# Tuning a minibinder against an NlpC/P60 protein

The starting design is a 73-residue minibinder that rests a helix and a strand against an NlpC/P60 domain-containing protein from Rhodothermales.

Target: MLAQLEEQLRDAGEDWIGVPYRYGGTTRRGIDCSAFVQTFMRDHTGLDLTRTTATQVQEGEAIDKDELQPGDLVFFRRRGTRHVGVYLDDGEFIHASSSRGVTVSNLEEGYYQRHYWTARRVLDAPAVLMATNPRSRRAHDEEAESIGADESAPDGATRSAW

Starting binder: EKILFRMKVKAKGVGIDADFYISERDGKKYFVIRVEVDGKSMTLEFPYDPKKKYNKRYLKFLAKLLLAELLSQ

In silico complex, binder last:
Amino acid sequence: MLAQLEEQLRDAGEDWIGVPYRYGGTTRRGIDCSAFVQTFMRDHTGLDLTRTTATQVQEGEAIDKDELQPGDLVFFRRRGTRHVGVYLDDGEFIHASSSRGVTVSNLEEGYYQRHYWTARRVLDAPAVLMATNPRSRRAHDEEAESIGADESAPDGATRSAW
Amino acid sequence: EKILFRMKVKAKGVGIDADFYISERDGKKYFVIRVEVDGKSMTLEFPYDPKKKYNKRYLKFLAKLLLAELLSQ
Repeated sequence: MLAQLEEQLRDAGEDWIGVPYRYGGTTRRGIDCSAFVQTFMRDHTGLDLTRTTATQVQEGEAIDKDELQPGDLVFFRRRGTRHVGVYLDDGEFIHASSSRGVTVSNLEEGYYQRHYWTARRVLDAPAVLMATNPRSRRAHDEEAESIGADESAPDGATRSAW
Repeated sequence: EKILFRMKVKAKGVGIDADFYISERDGKKYFVIRVEVDGKSMTLEFPYDPKKKYNKRYLKFLAKLLLAELLSQ
């Protein structure tokens, strides 16, 4: 099921590549990092996420970097600014870069490696499968989340080089 | 199990009615999605979360993924 999820997210992402970045933007004419994640996940998975990076980092379950799966949110932090993208596979993630617009980047790039903060699993189901004829399998993260007060921070407001 | 509702889903050119129901195990409730094609079935379950992320668009997305996985076997 993870391969199906990755394929669908990559296919959906192709239509977004090159959409320009805009601070506070919410449309295909210009979008910021958290608005892209919110819109992308809503339009292509039906999942409703909150609007800002500060609240998105509290969604779902905390995930270790070496356990990343397609659809996990990856977060970066630098000099009081925050950034978010959607993990695909092989270190790749799709995001609205403040310098490049919507693009695919890699966690192994020194800049993203250096500023990596955390990850959240927001899709509940890809980790749990039970086949009645084939072998049964269950993989599921804990459902606990840390919901804190909403922190408003400009997503890629100024000087962010995401 | 008692089916709460069904939704039509399509993947890889195959359309079916997916079943959605609640099961209970060890005092815990699980939301379950079931798909079936040609006598083979697959289920996907996750713990029931009263905080609710279970809108129909999301559930349909999950059922489509499950159908695609069943068909890839």

The binder's helix sets Y58, F61 and L65 against a largely nonpolar target patch that includes M1, L5, L47 and L123. From the binder's fourth strand, L44 and F46 reach the target's D124–V128 stretch.

All structures and binding outcomes here come from prediction, not experiment. Each mutant is compared with the template, the best design up to that point.

## T43I

Binder T43, on the fourth strand, only grazes target L129 and M130. With isoleucine, predicted affinity is about the same, and the template stays. I43 merely brushes target L129 and A131, so its added hydrocarbon probably finds little to bury.

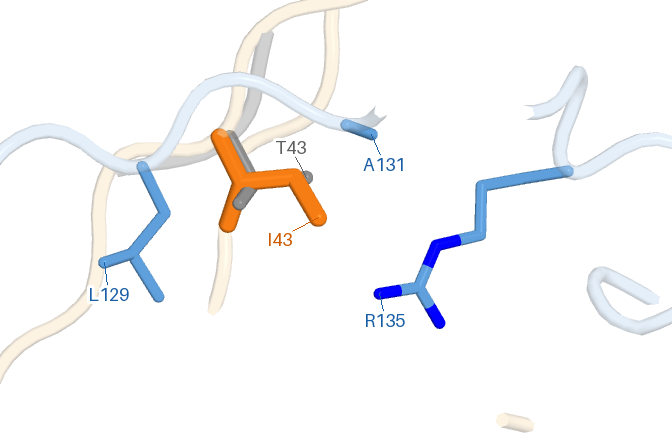
T43I near target L129, A131 and R135, with the old side chain gray, the new one orange and target residues blue. Each close-up shows one of several predicted models, with close polar atoms joined by dashes; the discussion ignores those that don't recur across predictions.

## Y58F

In the helix, binder Y58 packs against target G46, L47 and L123 and hydrogen-bonds to the D124 backbone. Removing its hydroxyl leaves predicted binding essentially unchanged, and tyrosine stays. The binder shifts, placing F58 against target A125, V128 and L129. New ring packing may offset the lost bond.

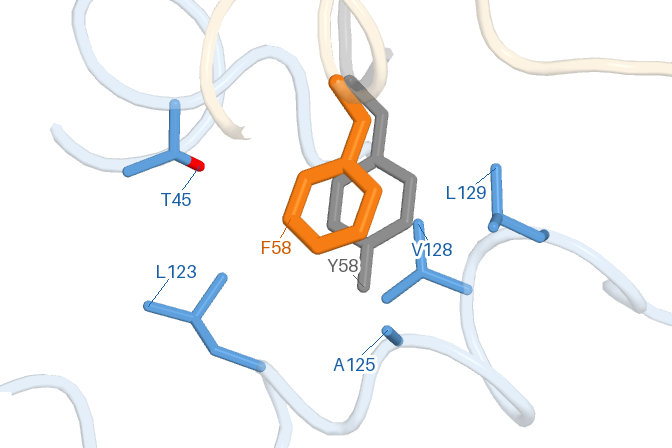
Y58F with target T45, L123, A125, V128 and L129.

## F61Y

Binder F61, a helical turn away, lies against target L5 and T45. Tyrosine is predicted to diminish binding sharply and is rejected. The mutant cannot be placed with confidence, so any explanation is tentative, but the hydroxyl may be crowded or lack a polar partner.

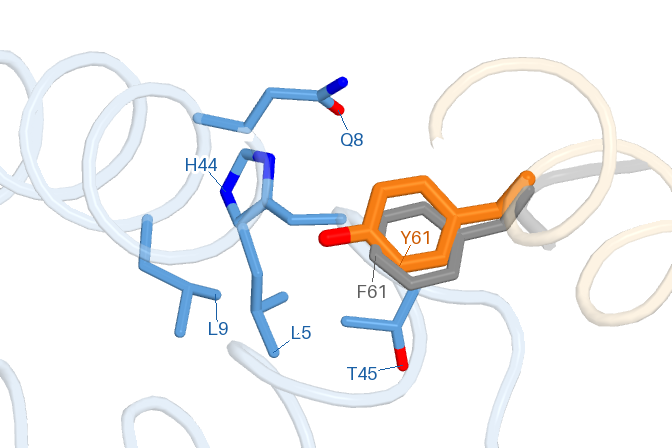
F61Y overlaid on the earlier pose, beside target L5, Q8, L9, H44 and T45.

## R57P

Near the start of the helix, binder R57 forms a salt bridge with target D48 but also approaches the positive target R42. Predicted affinity is higher with proline, and this mutant becomes the template. The pose moves, and P57 lightly touches target T45 and G46. Relief of repulsion may outweigh the lost bridge, and proline can suit a helix's first turn.

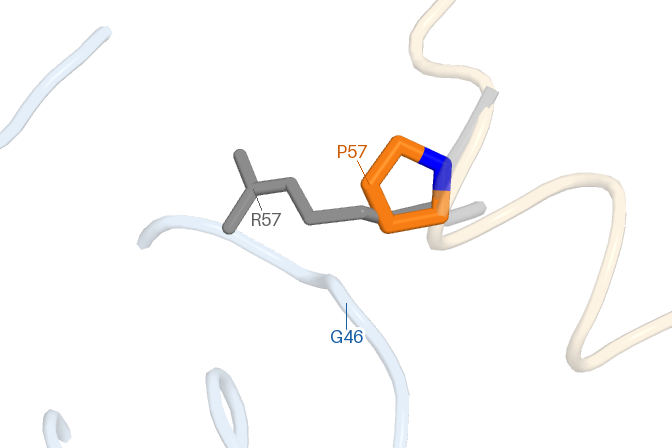
R57P beside target G46.

## K53I

Binder K53 sits in a loop without a lasting target contact. Isoleucine makes no appreciable difference to predicted affinity and is not adopted. I53 also lacks a partner. The shifted pose adds hydrogen bonds from the binder's fourth strand but brings binder R34 near target R138, changes that may cancel.

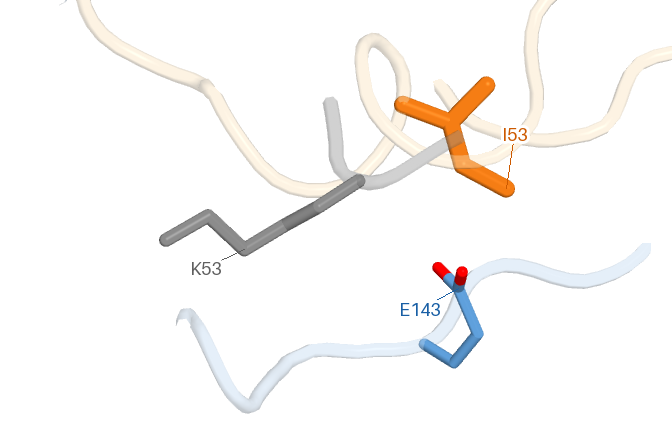
K53I with target E143.

## Y58T

In the current template, binder Y58 contacts target G46 and L123 and bonds to the D124 backbone. With threonine, predicted affinity is much lower, so tyrosine remains. In an altered pose, T58 hydrogen-bonds to the backbone of target G46 and L47. Since phenylalanine was tolerated, the large ring seems to matter more than a hydroxyl.

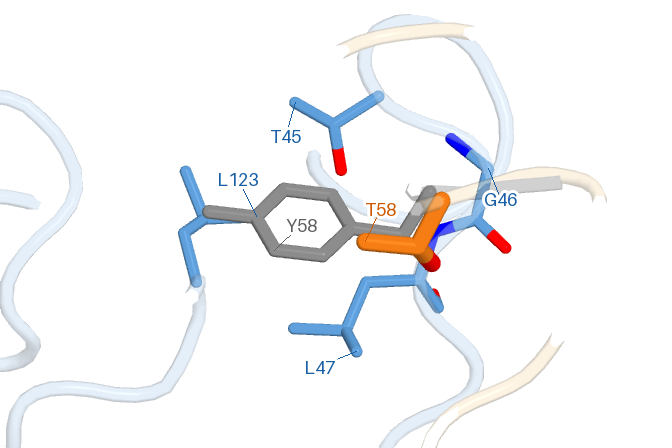
Y58T among target T45, G46, L47 and L123.

## L44M

Binder L44, on the fourth strand, now makes only glancing contact with target A127 and V128. Methionine is predicted to boost binding and joins P57 in the template. M44 packs against target M1 and P126. As the pose adjusts, binder E45 pairs its backbone with target A127, and binder F46 meets target P126. The longer, flexible side chain probably helps the strand seat more closely.

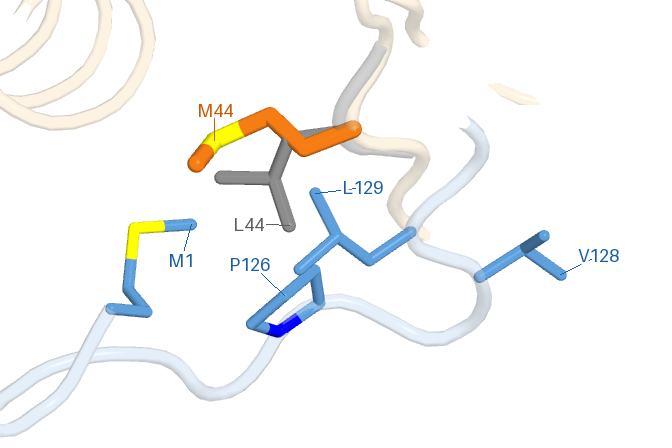
L44M with target M1, P126, V128 and L129.

## L62Y

Helix residue L62 of the binder has no persistent target contact in this template. Tyrosine gives a higher predicted affinity and is carried forward. With the binder repositioned, Y62 packs against target D124 and P126 and hydrogen-bonds to the D124 backbone. It appears to span a gap that leucine could not.

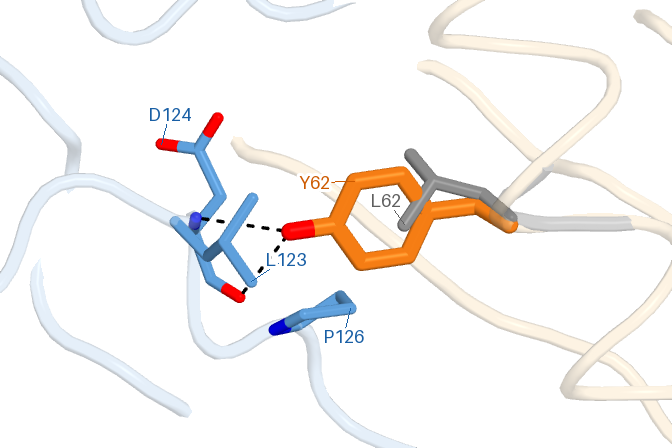
L62Y beside target L123, D124 and P126.

## F46I

From the fourth strand, binder F46 covers target D124 and P126. Predicted affinity is lower with isoleucine, so the template is retained. I46 still meets target D124 but loses P126. Aromatic rings pack well against proline, a fit the shorter, branched side chain probably cannot reproduce.

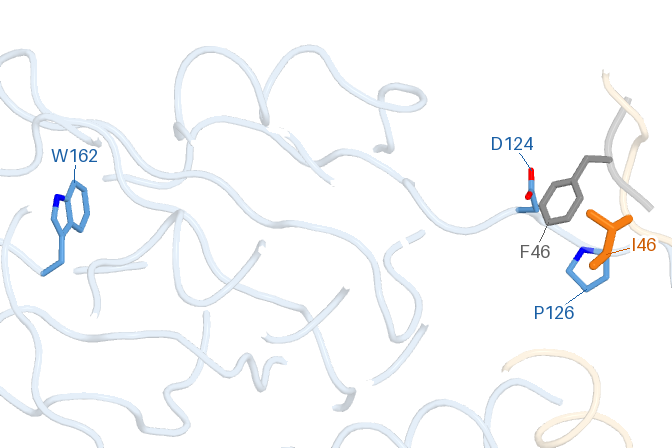
F46I with target D124, P126 and W162.

## K52L

Binder K52, in a loop, just brushes target D124. Leucine is predicted to diminish binding greatly and is discarded. L52 has no stable contact, the pose changes, and binder Y58 loses its packing on target L123. A positive charge near the aspartate may help, but the contacts do not explain so large a loss.

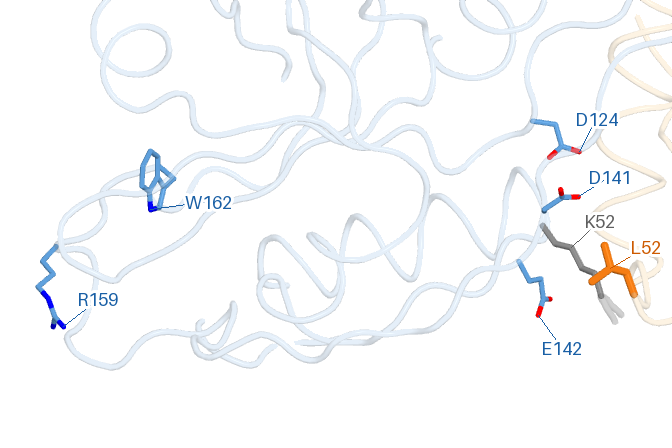
K52L with target D124, D141, E142, R159 and W162.

## T43L

Binder T43 now forms a backbone-to-backbone hydrogen bond with target L129. Predicted binding holds level with leucine, and threonine stays. L43 keeps the bond and packs on target A131, while binder Q73 loses target M130. Together with T43I, this suggests the side chain matters little here.

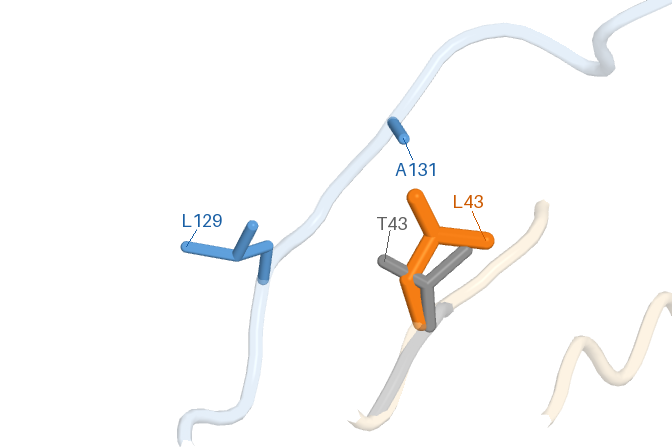
T43L beside target L129 and A131.

## V32T

On the third strand, binder V32 makes no consistent target contact. Threonine leaves predicted affinity about where it was, and the template stands. T32 likewise stays off the interface, which may explain the tolerance. The pose shifts, and a new salt bridge between binder D19 and target R138 brings no evident benefit.

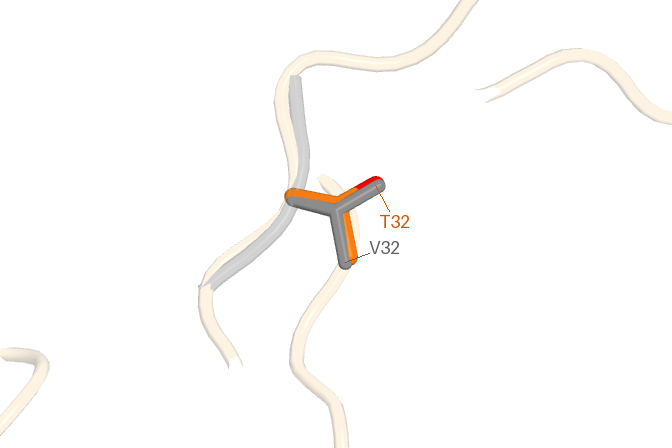
V32T, with no target residue close enough to draw.

## S41E

Binder S41, on the fourth strand, pairs its backbone with target A131 and also bonds to that residue's backbone through its side chain. Glutamate is predicted to be neutral and is not kept. E41 preserves the pairing and trades the side-chain bond for packing on target A131, apparently an even exchange.

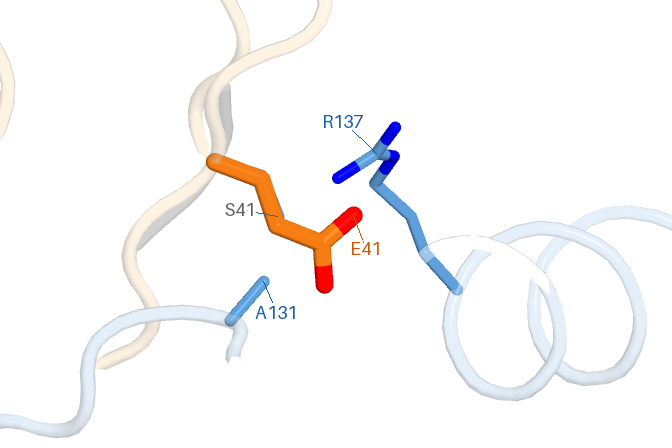
S41E with target A131 and R137.

## Q73T

The binder's terminal Q73 rests on target M130. Predicted affinity scarcely moves with threonine, so glutamine remains. In the shifted pose, T73 only skims target M130, suggesting that this contact contributes little.

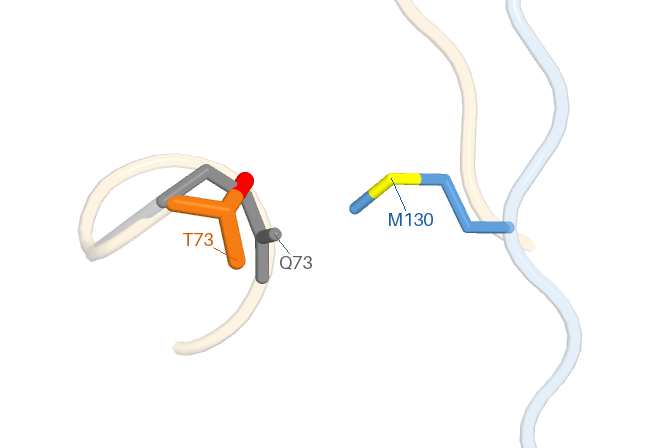
Q73T beside target M130.

## E69V

Late in the helix, binder E69 packs on target M1 and hydrogen-bonds to its backbone. Valine yields a similar predicted affinity, leaving the template in place. V69 packs on target M1 and Q4, and the pose shifts so that binder S72 bonds to target Q4. Such contacts may compensate for the lost bond.

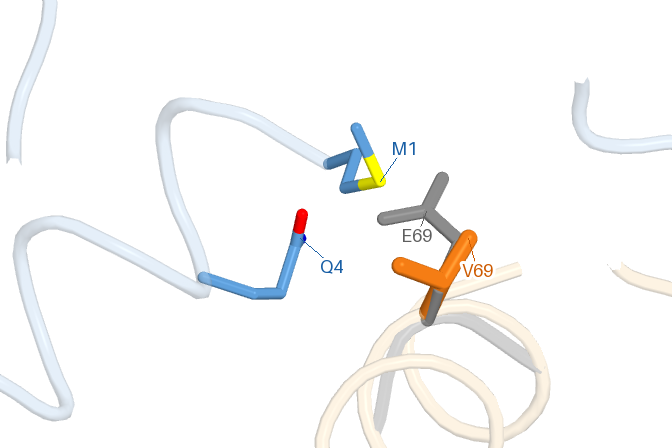
E69V with target M1 and Q4.

## L65Y

In mid-helix, binder L65 nestles against target M1, Q4 and L5. Tyrosine is predicted to diminish binding and is set aside. Y65 keeps those neighbors and adds hydrogen bonds with target M1 and Q8. However, the binder moves: its Y58 loses target G46 and L47, and its M44 trades target M1 for V128. The larger ring seems to disturb packing elsewhere.

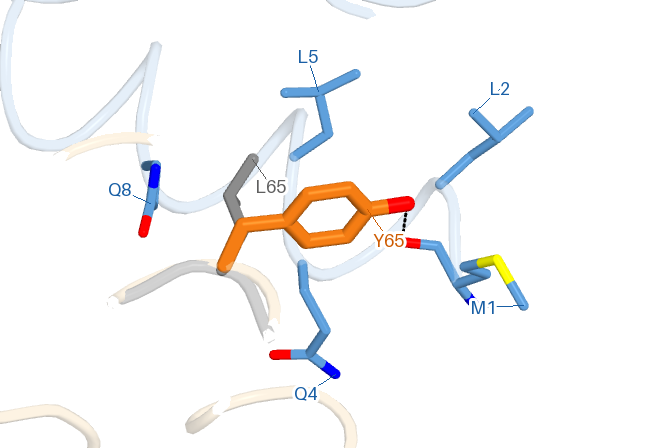
L65Y among target M1, L2, Q4, L5 and Q8.

## A68D

Binder A68, in the helix, lies against target Q4. With aspartate, predicted affinity is lower, and alanine is kept. D68 still touches target Q4 but brings negative charge close to target E7, whose salt bridge with binder K12 disappears. Charge repulsion is the likely cause.

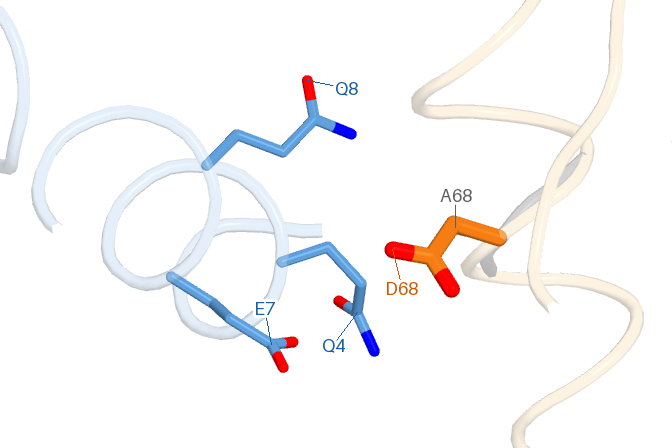
A68D beside target Q4, E7 and Q8.

## The design with R57P+L44M+L62Y

The best design combines these mutations. Its predicted affinity is far higher than that of the starting binder, and its interface is modelled with confidence.

Final binder: EKILFRMKVKAKGVGIDADFYISERDGKKYFVIRVEVDGKSMTMEFPYDPKKKYNKPYLKFYAKLLLAELLSQ

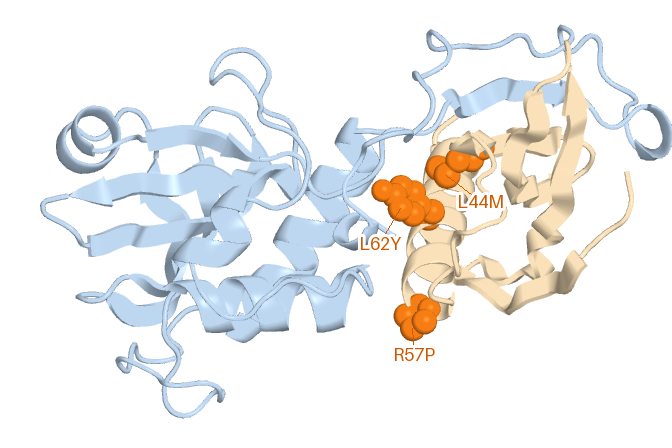
The final complex, with the target pale blue, the binder pale orange and side chains that differ from the start as orange spheres.

## What this target asks of a binder

The predictions favor a nonpolar helix face next to a strand that pairs with the target's backbone. On the binder's helix, they favor an aromatic ring at 58 against target G46, L47 and L123, phenylalanine at 61 and leucine at 65 against target L5, and tyrosine at 62 reaching target D124 and P126. Proline is preferred to arginine at binder position 57.

On the binder's strand, methionine at 44 and phenylalanine at 46 suit target P126. Binder positions 41, 43 and 45 pair through their backbones with target A131, L129 and A127, and 41 and 43 accept the side chains tried.

The predictions disfavor shrinking the binder's aromatics at 46 or 58, placing tyrosine at 61 or 65, and putting negative charge at 68 beside target E7. They also favor keeping binder K52 over leucine, despite its faint contact. An added hydrogen bond does not appear to repay the loss of well-fitted packing.